# Reading a minibinder's interface with Immunity protein 30

The target is Immunity protein 30 from Virgibacillus, and the sequence used here may represent just one of its domains.

Target sequence: MEQKIIADVYRLGLLIHFFTVEEVIHWVDHYIEKNDVKDIPFAFFDLSLTKDRGRAIELLSQISHGYKGALSIQILLGLVYHNWNDANAKSIINEVHQLASLMNTDLLLSGTLMALVDQYEEALKGYGNPRICEHVRKEYEREAIEEIKDVLAHYETDAMLWVNAEDSMR

The site is mostly helical. It combines hydrophobic target residues, including I32, V37, F42, F45 and L49, with polar ones such as D29, E33, K38, D46 and S48. Target I40 lies in a loop.

The binder is an 85-residue miniprotein that meets this site with its first two helices.

Starting design: DKGFEKLADIVFEFLKRATDEEFKEVLLQVLAILWIGKKNPQEDKNVVLDNILELLEDALSKNPPDSPESKDIKTLIEAVKEIKK

The predicted pose of the binder on its target:
Amino acid sequence: MEQKIIADVYRLGLLIHFFTVEEVIHWVDHYIEKNDVKDIPFAFFDLSLTKDRGRAIELLSQISHGYKGALSIQILLGLVYHNWNDANAKSIINEVHQLASLMNTDLLLSGTLMALVDQYEEALKGYGNPRICEHVRKEYEREAIEEIKDVLAHYETDAMLWVNAEDSMR
Amino acid sequence: DKGFEKLADIVFEFLKRATDEEFKEVLLQVLAILWIGKKNPQEDKNVVLDNILELLEDALSKNPPDSPESKDIKTLIEAVKEIKK
């Protein structure tokens, strides 16, 4: 996987709090260990030597310079699906909302995800029915979650590009 | 640690304007030594700084005395000496 794409996945992942700065530093440290000093972009040392999230995002933007493709967003959508935990569904759905707001290349998908997030929020309120019994409200909530997961599942193959790269190349 | 960050910042400013490839390699080697020092915090920081000084003094001897590179190397040497105090 091209370095500029890896950097854009990390940049977007930091923006939505899917990744930590420490995970990004681990990636660049591994790269520094495996390559000759002359082949290491200056930004990698800068990134490894900073702990500031905002600075890390700036440096990742430099490393990913010129990348405008959809693959980085698609990888993150798939990673959210791959790591899905129903116990943390509200937090994970917020990550989906943030990713949808960052999309520049697929406005239909962005709009679809935003609408599904809105549907989830309405399901939490029982679709405005104050007399709803709790097990029915929970079923509506589960159904809304499954609709989001059904969309994200299309991107699991893209996530596997990332997961397999971590084991062999990163 | 704050000294290493200050030194790294100076090196990055010099990298932004450096044109000589051998000088860029020297600056990269300084960054690599700082990186090793930061990743091994149990190491004596003065050993790390002494390794940088040795590299910089060698580089200074290989550059023309009036060159922009020699001026930048001297600036880095003085910065390292201040951090050692």

Every structure and binding effect described here is computed, and none is measured. Each round mutates the working design, meaning the best one up to that point, and is judged against it.

## Round 1: F12L

Binder F12, in helix 1, rests against target F45 and D46. How would you characterise the impact of F12L on the bound state?

Result: The bound state is predicted to be destabilised, and F12 stays. The variant has no reliable modelled placement, so its contacts are unknown. Leucine is smaller and lacks a ring, so it may cover target F45 less well.

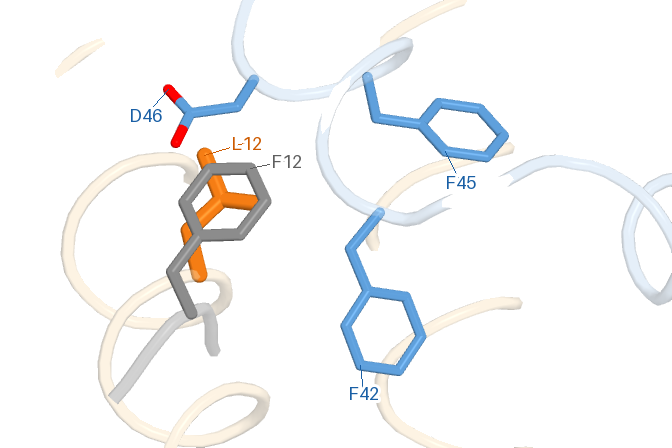
F12L beside target F42, F45 and D46, with the old side chain gray, the new one orange and target residues blue. These views use one predicted model apiece and draw its polar contacts as dashes; the text counts only contacts that most of the models share.

## Round 2: W35Y

Binder W35, in helix 2, hydrogen-bonds to target D29 and S48 and lies against D29, I32, E33 and F45. Does W35Y compromise predicted binding?

Result: Yes, severely, so W35 is kept. This variant cannot be placed with confidence either. Tyrosine is aromatic and can form hydrogen bonds, but its smaller ring and differently positioned donor probably cannot reproduce tryptophan's combination of broad coverage and polar contacts.

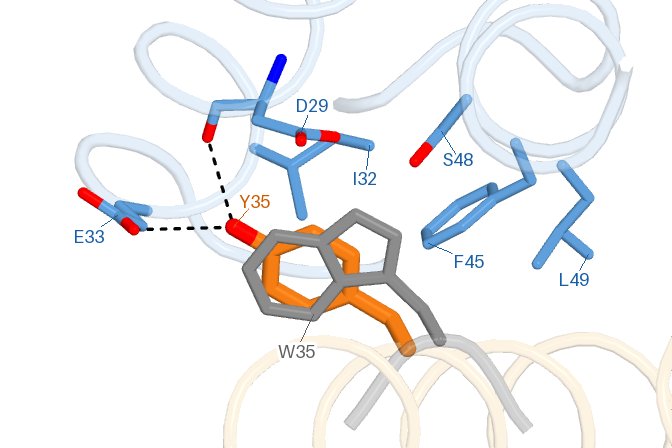
W35Y with target D29, I32, E33, F45, S48 and L49.

## Round 3: A32F

Binder A32, in helix 2, touches only target F45. Can you tell whether A32F improves affinity for the target?

Result: Yes, predicted affinity improves, and A32F joins the working design. The new ring keeps the contact with target F45 and also reaches I32 and V37. It likely buries hydrophobic surface that alanine's methyl group is too short to cover.

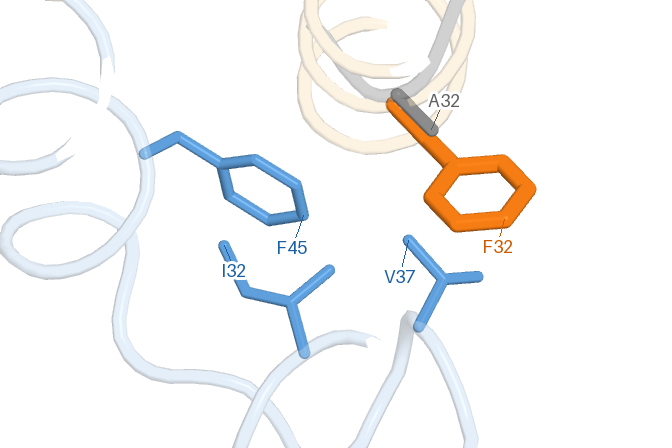
A32F with target I32, V37 and F45.

## Round 4: E5D

Binder E5, in helix 1, makes no lasting contact with the target. Is E5D an upgrade?

Result: Yes, a predicted upgrade, and it is carried forward. Aspartate keeps the negative charge on a shorter side chain and makes no lasting target contact either. The contacts do not explain this gain.

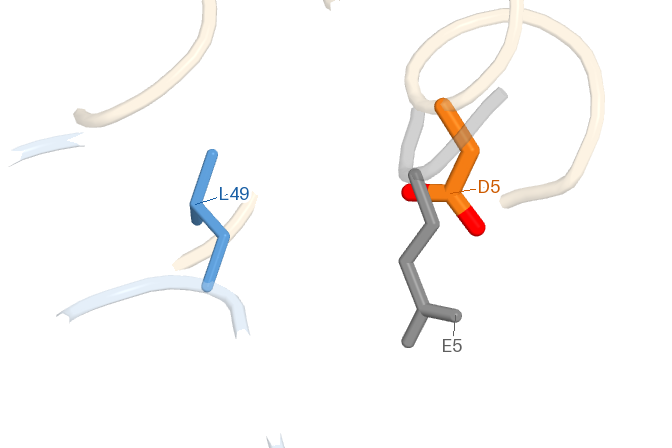
E5D with target L49.

## Round 5: L28I

In the working design, binder L28 of helix 2 sits against target F42 and F45. Would you expect L28I to help the binder engage the target?

Result: No, it is predicted to hinder engagement, and L28 remains. Isoleucine only grazes target V37 and F45, and the F42 contact disappears. The two side chains are the same size, but isoleucine branches nearer the backbone, which may keep it from reaching the same surface.

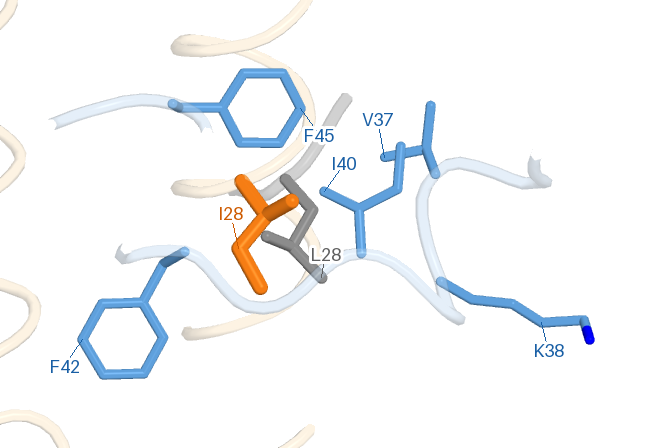
L28I with target V37, K38, I40, F42 and F45.

## Round 6: L28Y

Binder L28 still lies against the rings of target F42 and F45. What does L28Y do to the bound state?

Result: The bound state is predicted to be strongly destabilised, so the mutation is dropped. Tyrosine touches the same phenylalanines, so the contacts alone do not account for the loss. A bulky, rigid ring may fit this space poorly.

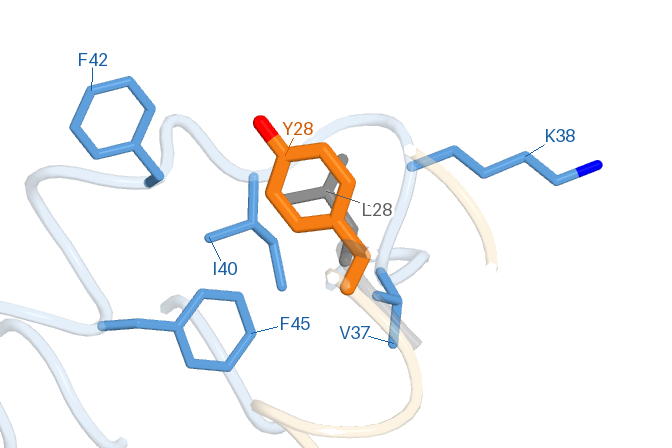
L28Y with target V37, K38, I40, F42 and F45.

## Round 7: K39L

Binder K39, in helix 2, forms a salt bridge with target D29. Does K39L compromise binding relative to the working design?

Result: Yes, predicted binding suffers badly, and K39 stays. No dependable bound arrangement emerges for the variant. Leucine cannot pair with a carboxylate, so losing the positive charge opposite target D29 is the likely cause.

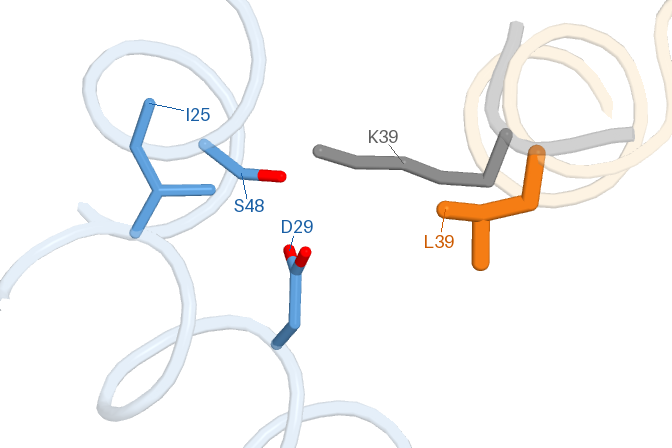
K39L, overlaid on the earlier design's pose, with target I25, D29 and S48.

## Round 8: L28Q

Binder L28 offers purely hydrophobic contact to target F42 and F45. Does L28Q improve the binder's affinity?

Result: Yes, computed affinity improves, and Q28 enters the working design. Glutamine hydrogen-bonds to the backbone of target V37 and I40 while lying against V37, K38 and F42. The position seems to suit a slender, flexible side chain whose polar tip can reach the target backbone, a combination that leucine, isoleucine and tyrosine all lack.

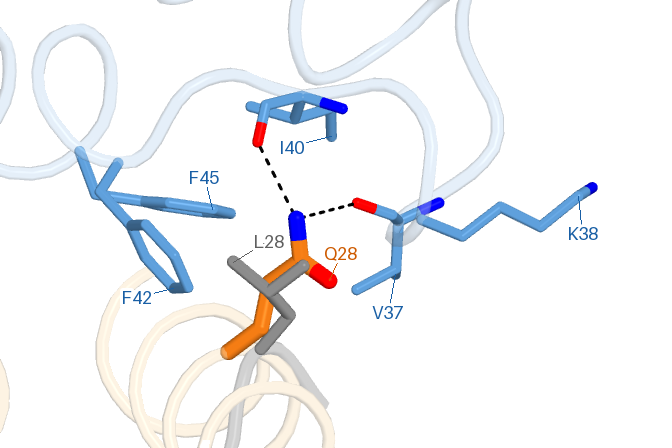
L28Q with target V37, K38, I40, F42 and F45.

## Round 9: F12L

The working design now carries E5D, L28Q and A32F, and binder F12 still touches target F45 and D46. Is F12L an upgrade in this setting?

Result: No, it is a large predicted downgrade, and F12 is retained. Leucine keeps the contact with target D46 but loses F45. Elsewhere, binder Q28 stops resting against target K38, and binder K16 comes close to target R55, a like charge. Both the lost packing and the repulsion could contribute.

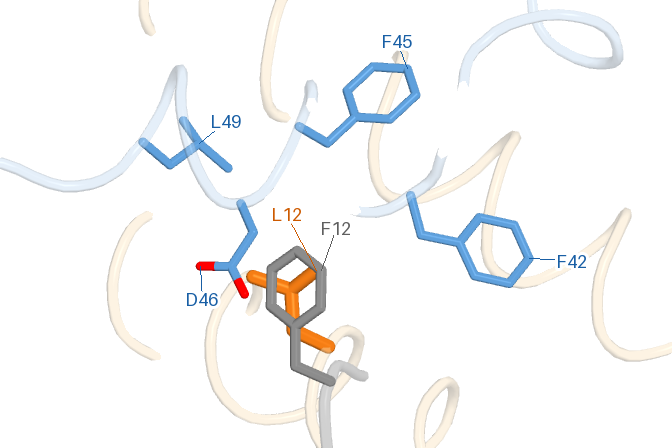
F12L with target F42, F45, D46 and L49.

## Round 10: I36R

Binder I36, in helix 2, has no persistent contact with the target. Would you expect I36R to help engagement?

Result: No, predicted engagement seems unaffected, and I36 stays. Arginine finds no steady partner either. Although it sits next to binder W35, this position appears to lie outside the interface.

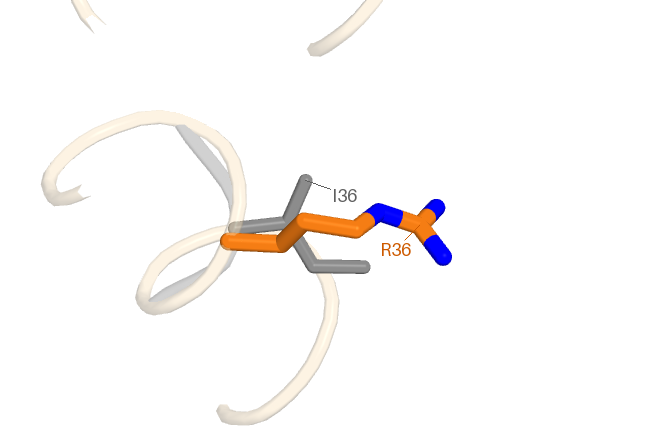
I36R, with no target residue near enough to be drawn.

## Round 11: Q29E

Binder Q29, in helix 2, leans on target V37. How would you describe the effect of Q29E on the bound state?

Result: The modelled bound state is essentially unaltered, so Q29 remains. Glutamate has nearly the same shape and still touches target V37. That contact probably depends on the carbon portion of the side chain and little on its charge.

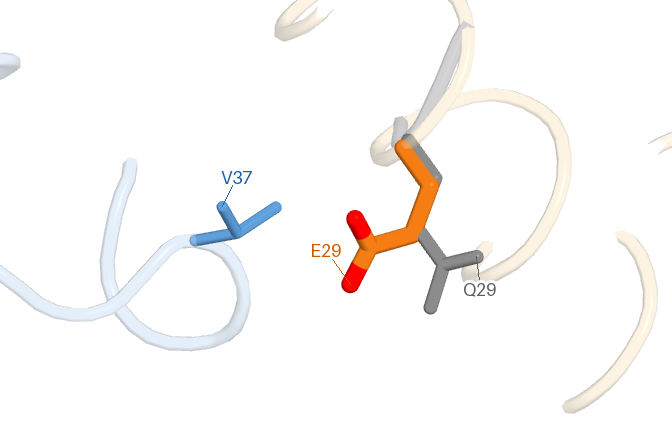
Q29E with target V37.

## Round 12: F12L, L15A, Q28K and L34I

In helix 1, binder F12 touches target F45 and D46, and binder L15 touches target F42. In helix 2, binder Q28 hydrogen-bonds to the backbone of target V37 and I40 and rests against V37, K38 and F42, while binder L34 has no steady target contact. Do F12L, L15A, Q28K and L34I together compromise binding?

Result: No, they are a predicted improvement, and all four are carried forward. Binder K28 lies against target V37 and F42 and hydrogen-bonds to the backbone of K38 and I40. Binder L12 touches only target D46, binder A15 still meets target F42, and binder I34 stays out of contact. In addition, binder K24 and L27 now reach target F42, and binder E25 reaches target K38.

The smaller helix 1 side chains may let helix 2 settle closer around target F42, but no single mutation can be credited. F12L loses twice on its own, so it is either tolerated in this company or outweighed by the other changes.

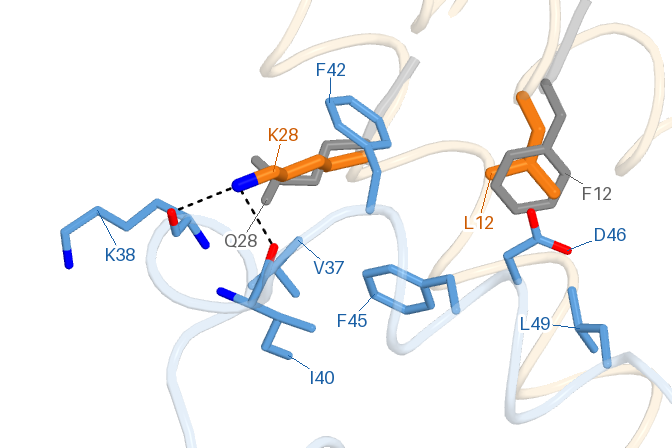
Q28K and F12L with target V37, K38, I40, F42, F45, D46 and L49.

## Round 13: K39R

Binder K39 lies against target D29 and forms a salt bridge with it. Would you say K39R improves affinity?

Result: No, predicted affinity is steady, and K39 is kept. Arginine preserves the contacts with target D29 and adds hydrogen bonds to the side chain and backbone of target S48, while binder W35 loses its contact with target F45. These changes may offset each other. Alongside round 7, this suggests that the positive charge is what matters most here.

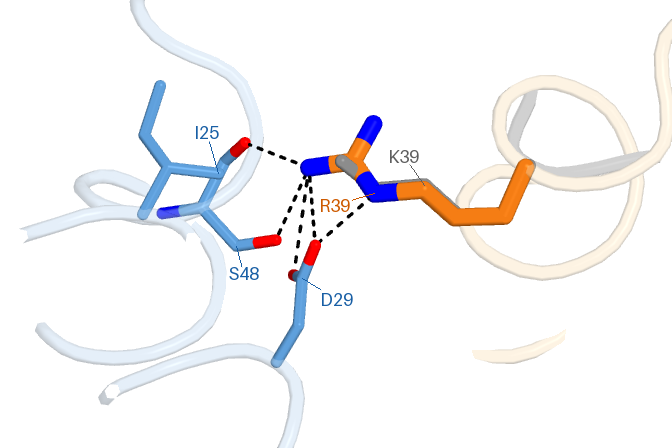
K39R with target I25, D29 and S48.

## Round 14: K24R, E25Q, K28Q and L31F

All four positions are in helix 2. Binder K24 touches target F42, binder E25 touches target K38, and binder L31 touches target F42 and F45. Binder K28 meets target V37 and F42 and hydrogen-bonds to the backbone of K38 and I40. Is the combination of K24R, E25Q, K28Q and L31F an upgrade?

Result: No, it is a steep predicted downgrade, and none is kept. Binder R24 only brushes target F42, and binder Q25 loses steady contact. Binder Q28 keeps the backbone hydrogen bonds and also rests against target K38, while binder F31 meets the same rings as leucine. Binder W35 gains contact with target L49, but binder K39 loses its packing against target D29.

The larger F31 might shift the helix, or the weakened contacts at binder positions 24 and 25 might be responsible. This round cannot separate the causes.

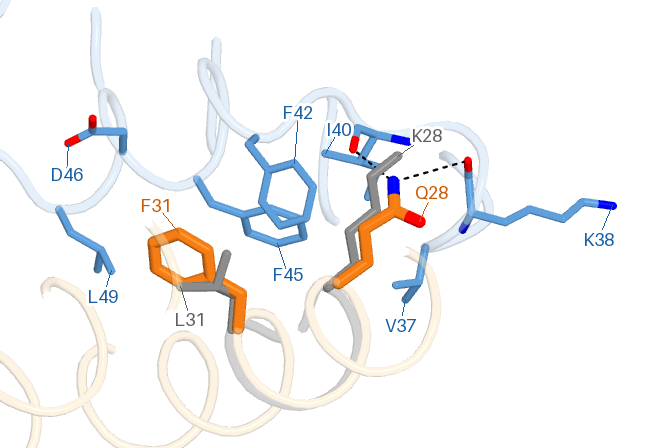
K28Q and L31F with target V37, K38, I40, F42, F45, D46 and L49.

## Round 15: A15S

Binder A15, in helix 1, touches target F42. Should A15S help the binder engage the target?

Result: No, computed engagement is about the same, and A15 stays. Serine still touches target F42. It is nearly as small as alanine, and its hydroxyl gains no hydrogen bond to the target, which probably explains the tie.

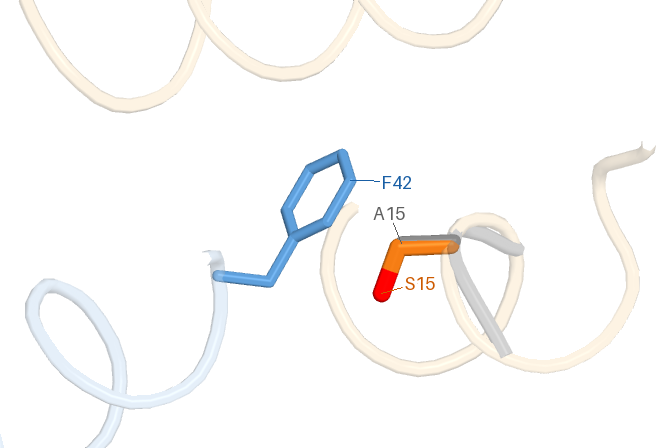
A15S with target F42.

## Round 16: I36R

With the round 12 mutations in place, binder I36 still makes no lasting target contact. How does I36R affect the bound state now?

Result: The bound state is predicted to be much the same, and I36 remains. Arginine again finds no steady partner, supporting the inference that this position contributes little to the interface.

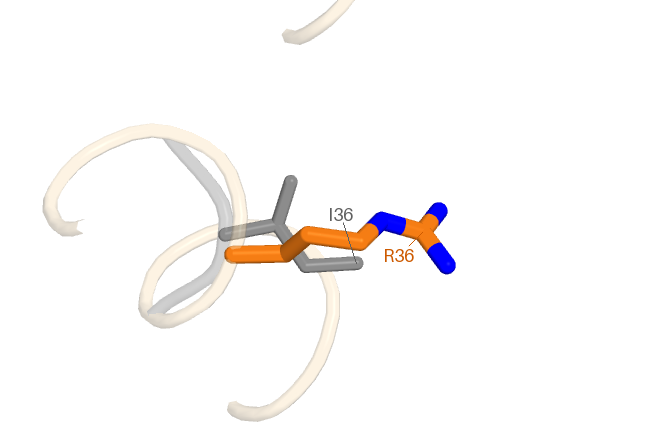
I36R, with no target residue within drawing range.

## Round 17: F32L

Binder F32 covers target I32, V37 and F45. Does F32L compromise binding?

Result: No, predicted binding roughly matches the working design, which keeps F32. Leucine holds on to target V37 and F45 but misses I32, and binder Q29 loses its contact with target V37. Read with round 3, this suggests that hydrophobic bulk matters more here than an aromatic ring.

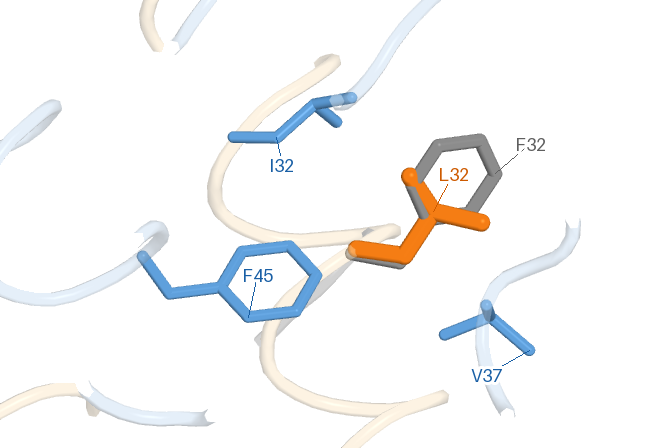
F32L with target I32, V37 and F45.

## The final design

The best design overall comes from round 12 and differs from the start by E5D, F12L, L15A, L28K, A32F and L34I. It is predicted to bind far better than the starting design, with a confidently modelled interface, although binder K16 sits near the like-charged target R55.

Final design: DKGFDKLADIVLEFAKRATDEEFKEVLKQVLFIIWIGKKNPQEDKNVVLDNILELLEDALSKNPPDSPESKDIKTLIEAVKEIKK

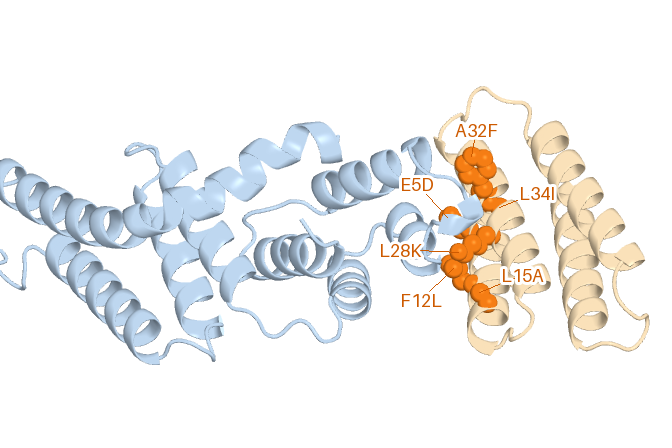
The whole final complex, with the target pale blue, the binder pale orange and side chains that differ from the start as orange spheres.

## What this target wants from a binder

The predictions favor an interface carried mainly by helix 2. They favor tryptophan at binder position 35, spanning hydrophobic surface and hydrogen-bonding to target D29 and S48, and lysine or arginine at position 39 to pair with target D29. Binder position 32 does best with a sizeable hydrophobic residue, phenylalanine or leucine, over target V37 and F45. Binder position 28 suits a flexible side chain with a hydrogen-bond donor, such as glutamine or lysine, reaching the target backbone around I40.

Binder K24, L27 and L31 surround target F42 in the best model, though none is tested alone. In helix 1, alanine and serine serve equally at position 15, while phenylalanine is preferred at 12 unless the other round 12 mutations accompany leucine. Binder positions 29 and 36 tolerate the changes tried, and the preference for aspartate at 5 is unexplained.

The predictions argue against tyrosine at binder position 35, leucine at 39, isoleucine or tyrosine at 28, F12L on its own, and the round 14 combination.